Biochemist: The target is a DUF2493 domain-containing protein.

Target sequence: MSPRVLVCGGRKFNDRKLVYAALDKLYNSNYIGRMTIIEGGALGADRLAQDWANQAHIDVDLITCEAEWEKYGDSAGYRRNKDMADLKPDICLAFKGGRGTQNMIDICRERSIKVHTINWKYR

Starting minibinder: MMTLEEFLEFFESYAIEVLGTPIMNITRERVEAAFNAGELSSREEAEKEVREIVEAEKLVNFDGLDNQ

Modelled complex:
């Protein structure tokens, strides 16, 4: 099994140790085949996941789905979130964030993608 | 000055006390590299790093319902 892990959270989320703890645990428990990290290319939680994936001793694939702000304006983030779900992640790790993160969680739930909210509650 | 062996013994002991499990290899490798690079040379810095890592791991629960 090659787990695909979607990471989301706020652009101001800066708790590196929390993101690293969560991803370390998944890496340690699901290392059958090549783990894939899916993140949205934003600051905050996305950047911390990217930093984690780029560590020299970590052997994972990274898929970055950037929002096209110039093309779609205010809807670009929501379109990017749909694109991320279209990659069929096995789980979603959601860190503290705002409406964009809630949107990602809502999409995942609609598609029966398991969501783990890390040290925070969403509706 | 704290040796690597003393640091790792503290780390494992603290992880077992707080989490009930030893530290994960992936976590240990990252922290050993920081220690060997001189980033955690003082006892205070090393103990602080260990506490922060272990407390962060304590907050992460994927399937646990019983101690949240």
């Amino acid at each position: 099994m090659s787990p695909r892990v979607l990471v989301c959270g706020g652009r101001k989320f800066n708790d590196r140790k929390l993101v690293y703890a969560a991803l370390d645990k998944l890496y340690n428990s699901n290392y059958i085949g090549r783990m894939t990290i899916i993140e949205g290319g934003a600051l905050g939680a996305d950047r911390l996941a990217q930093d984690w994936a780029n560590q020299a001793h970590i052997d994972v694939d990274l898929i970055t789905c950037e929002a096209e702000w110039e093309k779609y304006g205010d809807s670009a983030g929501y379109r990017r979130n749909k694109d991320m779900a279209d990659l069929k992640p096995d789980i979603c790790l959601a860190f503290k964030g705002g409406r964009g993160t809630q949107n990602m969680i809502d999409i995942c739930r609609e598609r029966s993608i398991k969501v783990h909210t890390i040290n925070w509650k969403y509706r | 000055m704290m040796t690597l062996e003393e640091f790792l013994e503290f780390f494992e002991s603290y992880a077992i006390e707080v989490l009930g499990t030893p530290i994960m290899n992936i976590t240990r490798e990252r922290v050993e590299a920081a220690f060997n690079a001189g980033e955690l040379s003082s006892r205070e810095e090393a103990e602080k790093e260990v506490r922060e890592i272990v407390e962060a791991e304590k907050l992460v629960n994927f399937d646990g319902l019983d101690n949240q």

Structural biologist: The structures are computer models, and the binding effects are predicted from them rather than measured.

Biochemist: Binder Ile53, in helix 3, rests against target Lys17. Is binding preserved in the p.Ile53Thr design?

Structural biologist: Preserved and improved, by prediction, making this the running best. Threonine only grazes Lys17, while binder Glu57 leaves target Ala21 and Asp24. Separating those acidic side chains may relieve repulsion.

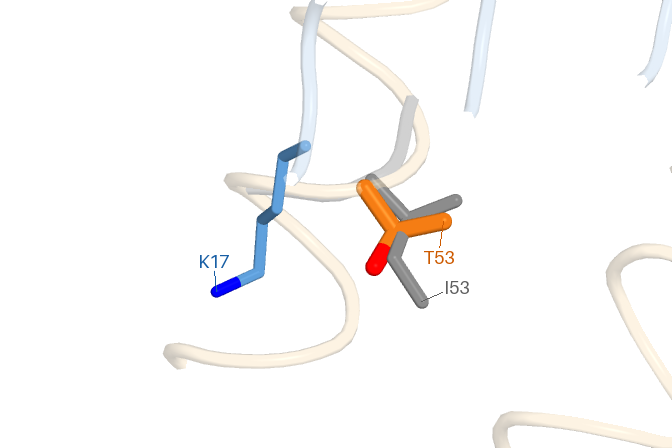
The p.Ile53Thr swap beside target Lys17, with the old side chain gray, the new orange and target residues blue. Here and below, any dashes link polar atoms that lie close in one sampled model; the text goes by what most predictions agree on, which may be fewer bonds.

Biochemist: In binder helix 3, Ala46 has no steady contact and Glu57 meets target Lys25; binder loop residue Leu65 brushes target Leu26 and Ser29. Do p.Ala46Gln, p.Glu57Leu and p.Leu65Phe together gain affinity?

Structural biologist: Yes, predicted affinity improves, and all three carry forward. Leu57 lies against target Ala21 and Lys25, with a backbone hydrogen bond to the latter. Gln46 stays unengaged, and Phe65 skims target His116. Leucine plausibly suits the alanine and lysine's hydrocarbon stem, but its contribution isn't isolated.

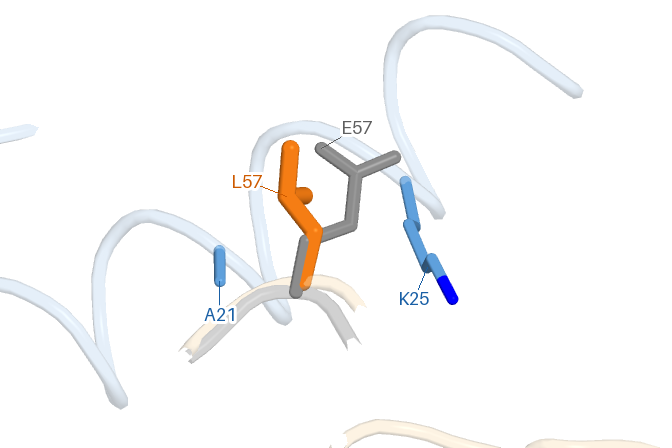
The p.Glu57Leu swap with target Ala21 and Lys25.

Biochemist: Binder loop residue Met24 lies across target Asp24, Lys25 and Asn28. If the running best acquires p.Met24Pro, which way would binding move?

Structural biologist: Downward, the models suggest, so methionine stays. Proline loses Lys25, probably for lack of reach. New contacts from binder Asn25 to target Asn28 and binder Ile26 to target His57 don't compensate.

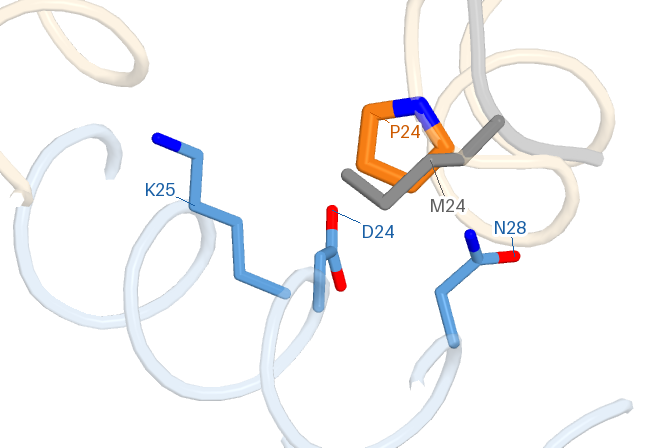
The p.Met24Pro swap with target Asp24, Lys25 and Asn28.

Biochemist: Binder Glu49, in helix 3, forms a salt bridge with target Lys17. Does binding survive p.Glu49Thr?

Structural biologist: Yes, it's essentially preserved in the prediction, though the swap isn't kept. Threonine hardly reaches Lys17, and binder Ile26 gains target Trp52. The bridge may be dispensable because binder Glu52 also pairs with that lysine.

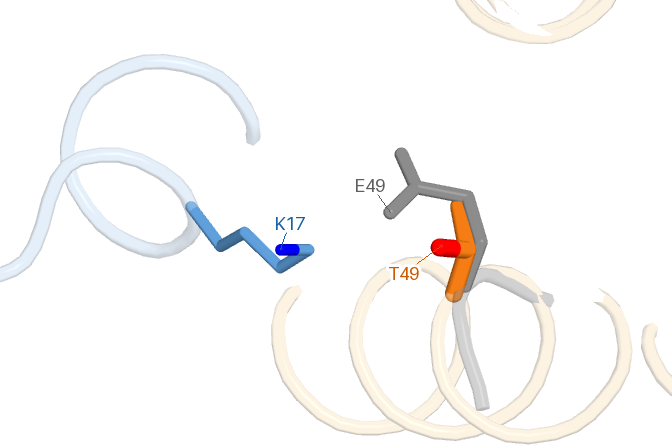
The p.Glu49Thr swap with target Lys17.

Biochemist: Binder Glu9, in helix 1, lacks steady contacts; Met24 spans target Asp24, Lys25 and Asn28, and Leu57 meets target Ala21 and Lys25. Does combining p.Glu9Asp, p.Met24Pro and p.Leu57Glu raise affinity?

Structural biologist: No, predicted affinity falls sharply. Asp9 stays unengaged, Pro24 keeps only Asn28, and Glu57 forms a salt bridge with Lys25 but loses Ala21 and the backbone hydrogen bond. Proline alone costs less, so removing leucine probably adds damage.

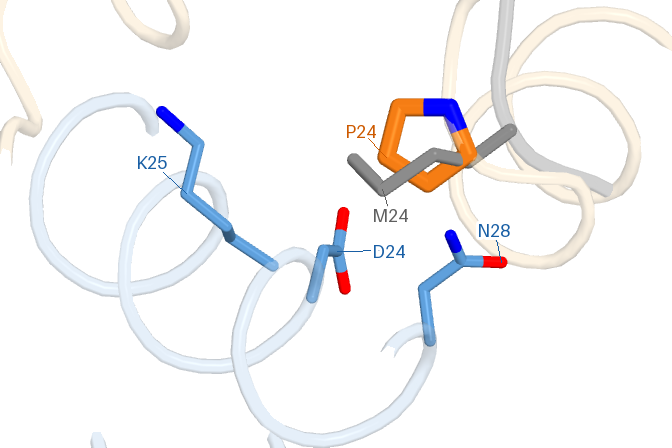
The p.Met24Pro swap with target Asp24, Lys25 and Asn28.

Biochemist: In binder helix 2, Thr27 hydrogen-bonds to target Asp24, while Arg30 forms a salt bridge with it and leans on target Tyr20. Binder loop residue Gly64 has no steady partner. Where would p.Thr27Lys, p.Arg30Ile and p.Gly64Thr take binding?

Structural biologist: Far downward, by prediction. The binder can't be placed reliably, so its new contacts are unknown. Removing the side chains that bond to Asp24 is a plausible cause.

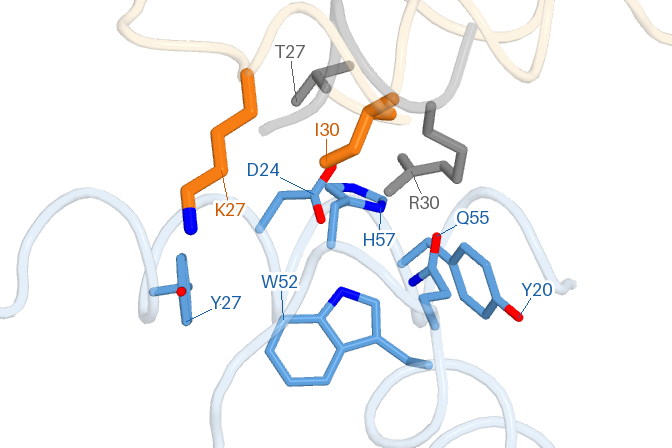
The p.Arg30Ile and p.Thr27Lys swaps overlaid on the earlier pose, near target Tyr20 and Asp24.

Biochemist: Binder Leu59, in helix 3, touches target Leu18 and Asn119. Is binding preserved with p.Leu59Lys?

Structural biologist: It's predicted to improve, and this becomes the running best. Lysine touches the same residues, so the contacts don't explain the gain. Perhaps its stem replaces leucine while its charged tip suits the surrounding water.

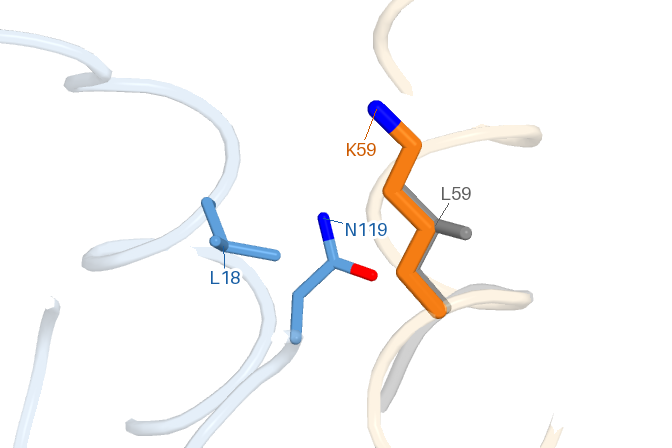
The p.Leu59Lys swap with target Leu18 and Asn119.

Biochemist: Binder Arg30 engages target Tyr20 and Asp24. Is p.Arg30Tyr a gain-of-affinity swap?

Structural biologist: No, it greatly reduces predicted affinity, and no trustworthy binding arrangement emerges. Tyrosine offers bulk but no positive charge for Asp24, which probably matters.

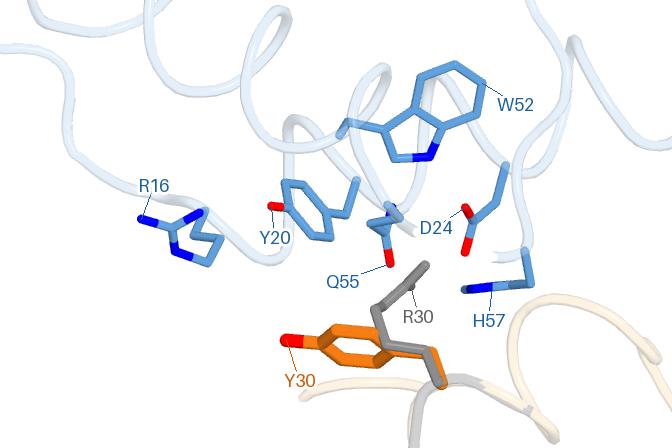
The p.Arg30Tyr swap overlaid on the earlier pose, near target Tyr20, Asp24 and Trp52.

Biochemist: In binder helix 3, Thr53 grazes target Lys17, Ala56 sits against it, and Lys59 meets target Leu18 and Asn119. Which way would binding go with p.Thr53Tyr, p.Ala56Asp and p.Lys59Ser?

Structural biologist: Steeply downward, in the models. Tyr53 hydrogen-bonds to target Asp24, Asp56 only brushes target Lys17 and Ala21, and Ser59 makes a backbone hydrogen bond with Asn119. The binder shifts and its Met24 disengages, so lost packing may outweigh the new bonds.

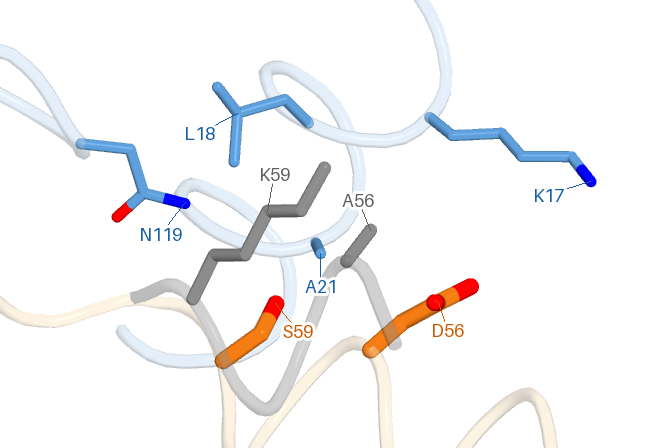
The p.Ala56Asp and p.Lys59Ser swaps with target Lys17, Leu18, Ala21 and Asn119.

Biochemist: Binder Arg30 pairs with target Asp24 beside target Tyr20. Does p.Arg30Lys, which keeps the charge, preserve binding?

Structural biologist: No, predicted binding is greatly reduced. Lysine keeps Tyr20 but misses the salt bridge. Arginine's longer reach and flat, hydrogen-bonding guanidinium group apparently supply what charge alone cannot.

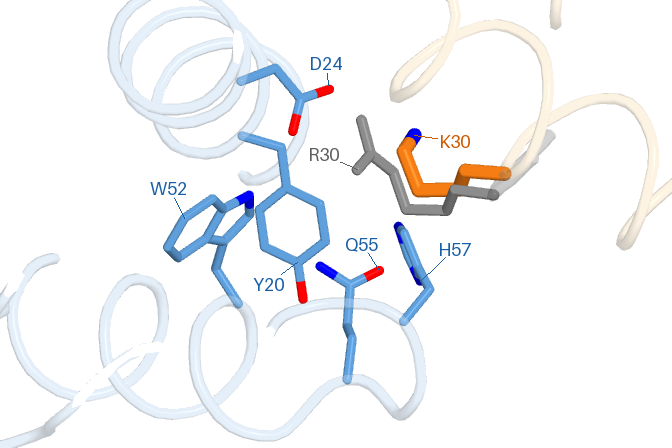
The p.Arg30Lys swap near target Tyr20 and Asp24.

Biochemist: Binder Arg30 holds target Tyr20 and Asp24, Ala56 meets target Lys17, and binder loop residue Asp66 lacks steady contacts. Do p.Arg30Pro, p.Ala56Ile and p.Asp66Thr increase affinity?

Structural biologist: No, computed affinity drops. Pro30 touches target His57 instead, Ile56 spreads over target Lys17, Leu18 and Ala21, and Thr66 stays free. Salt bridges from binder positions 30 and 52 disappear. Isoleucine's extra packing might cushion the loss, but it isn't tested alone.

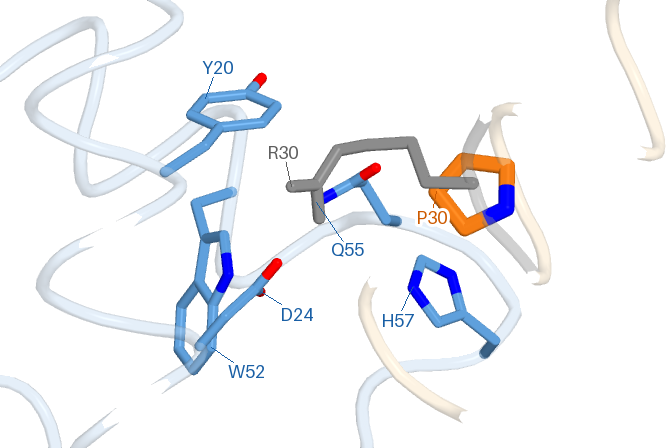
The p.Arg30Pro swap near target Tyr20, Asp24 and His57.

Biochemist: Binder Leu57 covers target Ala21 and Lys25. If the running best acquires p.Leu57Ile, where does binding move?

Structural biologist: Probably nowhere; the prediction stays flat, and leucine remains. Isoleucine keeps Ala21 and the backbone bond to Lys25 but no longer nestles against that lysine. Nearby contacts come and go, perhaps balancing out.

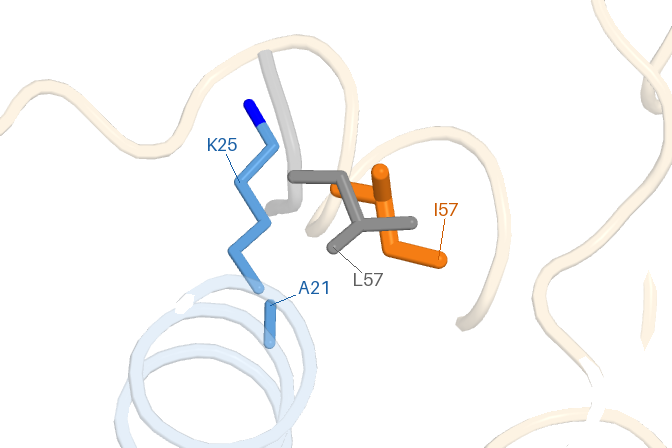
The p.Leu57Ile swap with target Ala21 and Lys25.

Biochemist: Binder Thr27 bonds to target Asp24, its helix neighbor Glu29 skims target His57, and binder Asp66 is unengaged. Is binding preserved with p.Thr27Ile, p.Glu29Asp and p.Asp66Ala?

Structural biologist: No, it's predicted to be much weaker. Ile27 touches Asp24 without hydrogen-bonding, Asp29 rests on His57, and Ala66 stays free. The binder shifts and its Met24 loses contact, possibly because threonine's hydroxyl helps hold the alignment.

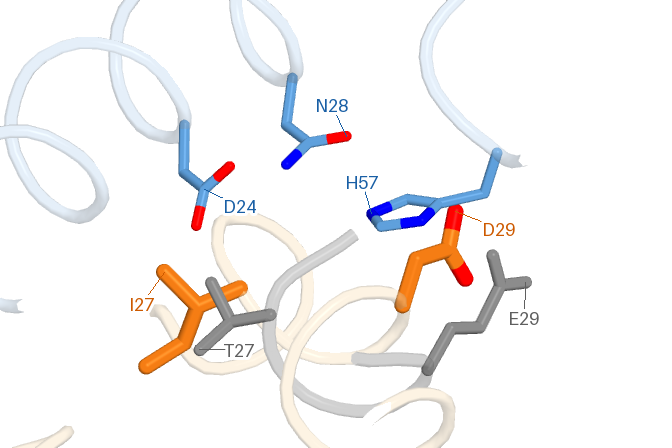
The p.Thr27Ile and p.Glu29Asp swaps with target Asp24, Asn28 and His57.

Biochemist: Binder Ile26, in helix 2, nestles among target Asp24, Tyr27, Trp52 and Ile58. Binder Arg30 and Glu52 pair with target Asp24 and Lys17, respectively. Do p.Ile26Lys, p.Arg30Asp and p.Glu52Asp gain affinity?

Structural biologist: No, modelled affinity plunges. In a shifted pose, Lys26 keeps those neighbors and pairs with Asp24, but Asp30 brings negative charge near that same acid, and Asp52 touches Lys17 without a salt bridge. Repulsion and lost pairing probably contribute.

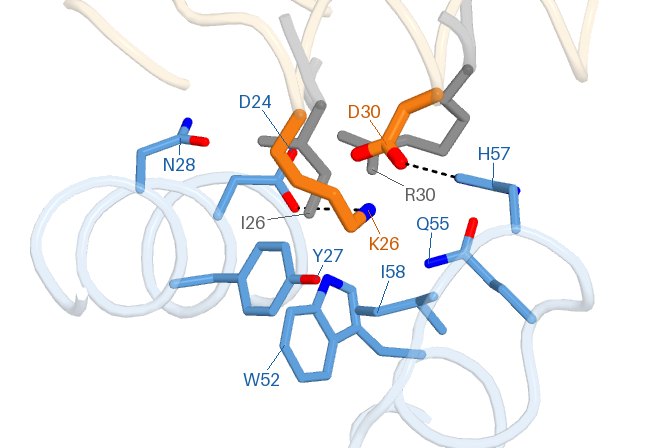
The p.Ile26Lys and p.Arg30Asp swaps near target Asp24, Tyr27, Trp52 and Ile58.

Biochemist: Binder Arg30 and Glu49 pair with target Asp24 and Lys17, respectively, while binder Asp66 is free. Where would p.Arg30Glu, p.Glu49Asp and p.Asp66Ile send binding?

Structural biologist: Far downward, by prediction, with a different pose. Glu30 meets target Arg16 and Tyr20, Asp49 keeps the Lys17 bridge but approaches negatively charged target Asp15, and Ile66 grazes target Ser29. Reversing arginine's charge likely undoes the Asp24 anchor.

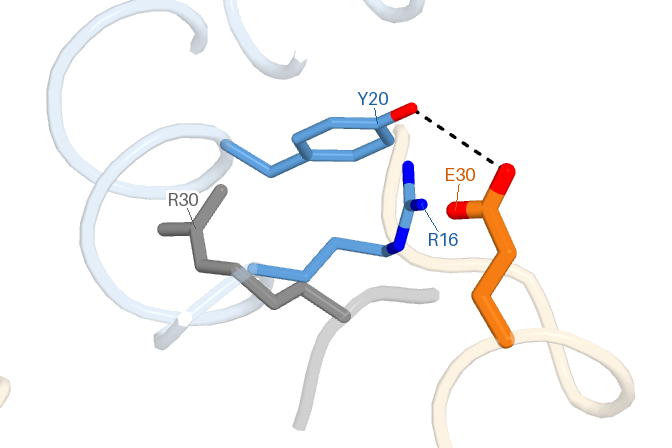
The p.Arg30Glu swap with target Arg16 and Tyr20, the old binder overlaid on the new pose.

Biochemist: Binder Thr27 bonds to target Asp24, Glu29 brushes target His57, and Glu52, in helix 3, pairs with target Lys17. Does binding withstand p.Thr27Ile, p.Glu29Gln and p.Glu52Asp?

Structural biologist: No, a large loss is predicted. Ile27 has no steady partner, Gln29 hydrogen-bonds to target Asn28, and the shorter Asp52 loses the salt bridge. Again the binder shifts and its Met24 lets go, consistent with a positioning role for threonine.

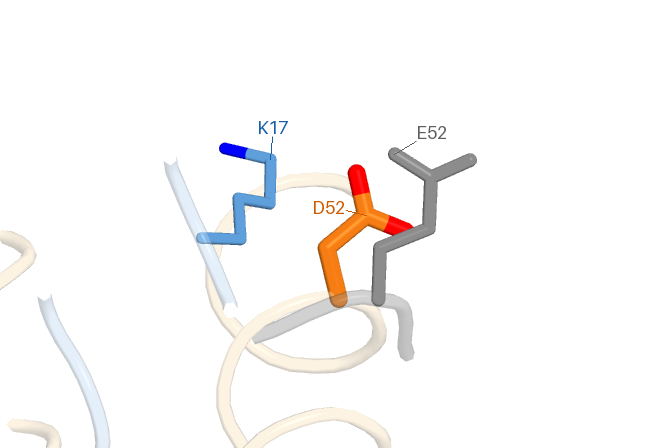
The p.Glu52Asp swap with target Lys17.

Biochemist: Is p.Thr27Lys alone, replacing the binder hydroxyl that bonds to target Asp24, a gain-of-affinity swap?

Structural biologist: No, it severely reduces predicted affinity. Lysine settles against target Asn28 instead of pairing with Asp24, the pose shifts, and binder Met24 disengages. This site seems to need a short hydrogen-bond donor.

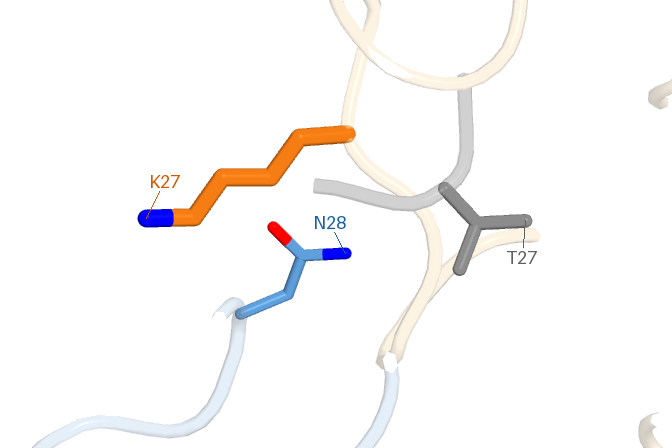
The p.Thr27Lys swap with target Asn28, the old binder overlaid on the new pose.

Biochemist: Which design is best overall?

Structural biologist: The one carrying p.Ala46Gln, p.Ile53Thr, p.Glu57Leu, p.Leu59Lys and p.Leu65Phe. Its predicted binding is far better than the starting design's, and its interface is modelled with confidence.

Its sequence: MMTLEEFLEFFESYAIEVLGTPIMNITRERVEAAFNAGELSSREEQEKEVRETVEALKKVNFDGFDNQ

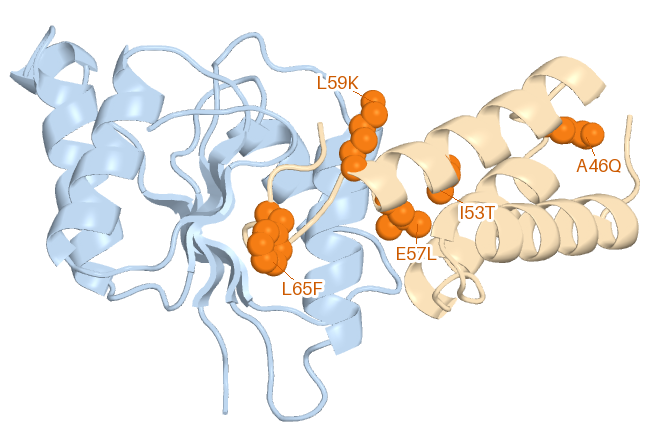
The whole final complex, target pale blue and binder pale orange, with side chains that differ from the start as orange spheres.

Biochemist: What does this target want from a binder?

Structural biologist: The predictions favor precise bonding to target Asp24 from binder Thr27 and Arg30, where even lysine is a poor substitute. Nearby, they favor long, flexible methionine at binder position 24, with binder Ile26 against target Tyr27, Trp52 and Ile58.

Along binder helix 3, they favor threonine at 53, leucine or isoleucine at 57 and lysine at 59. Binder Glu52 pairs with target Lys17, while the bridge from binder Glu49 looks optional. Binder Val60 and Phe62 cover a largely nonpolar patch including target Ala22, Leu26 and Leu93, though neither is varied.

The predictions argue against acidic side chains near target Asp24, proline at binder position 24, and new polar bonds that come at the cost of shifting the binder and lifting its Met24 off the target.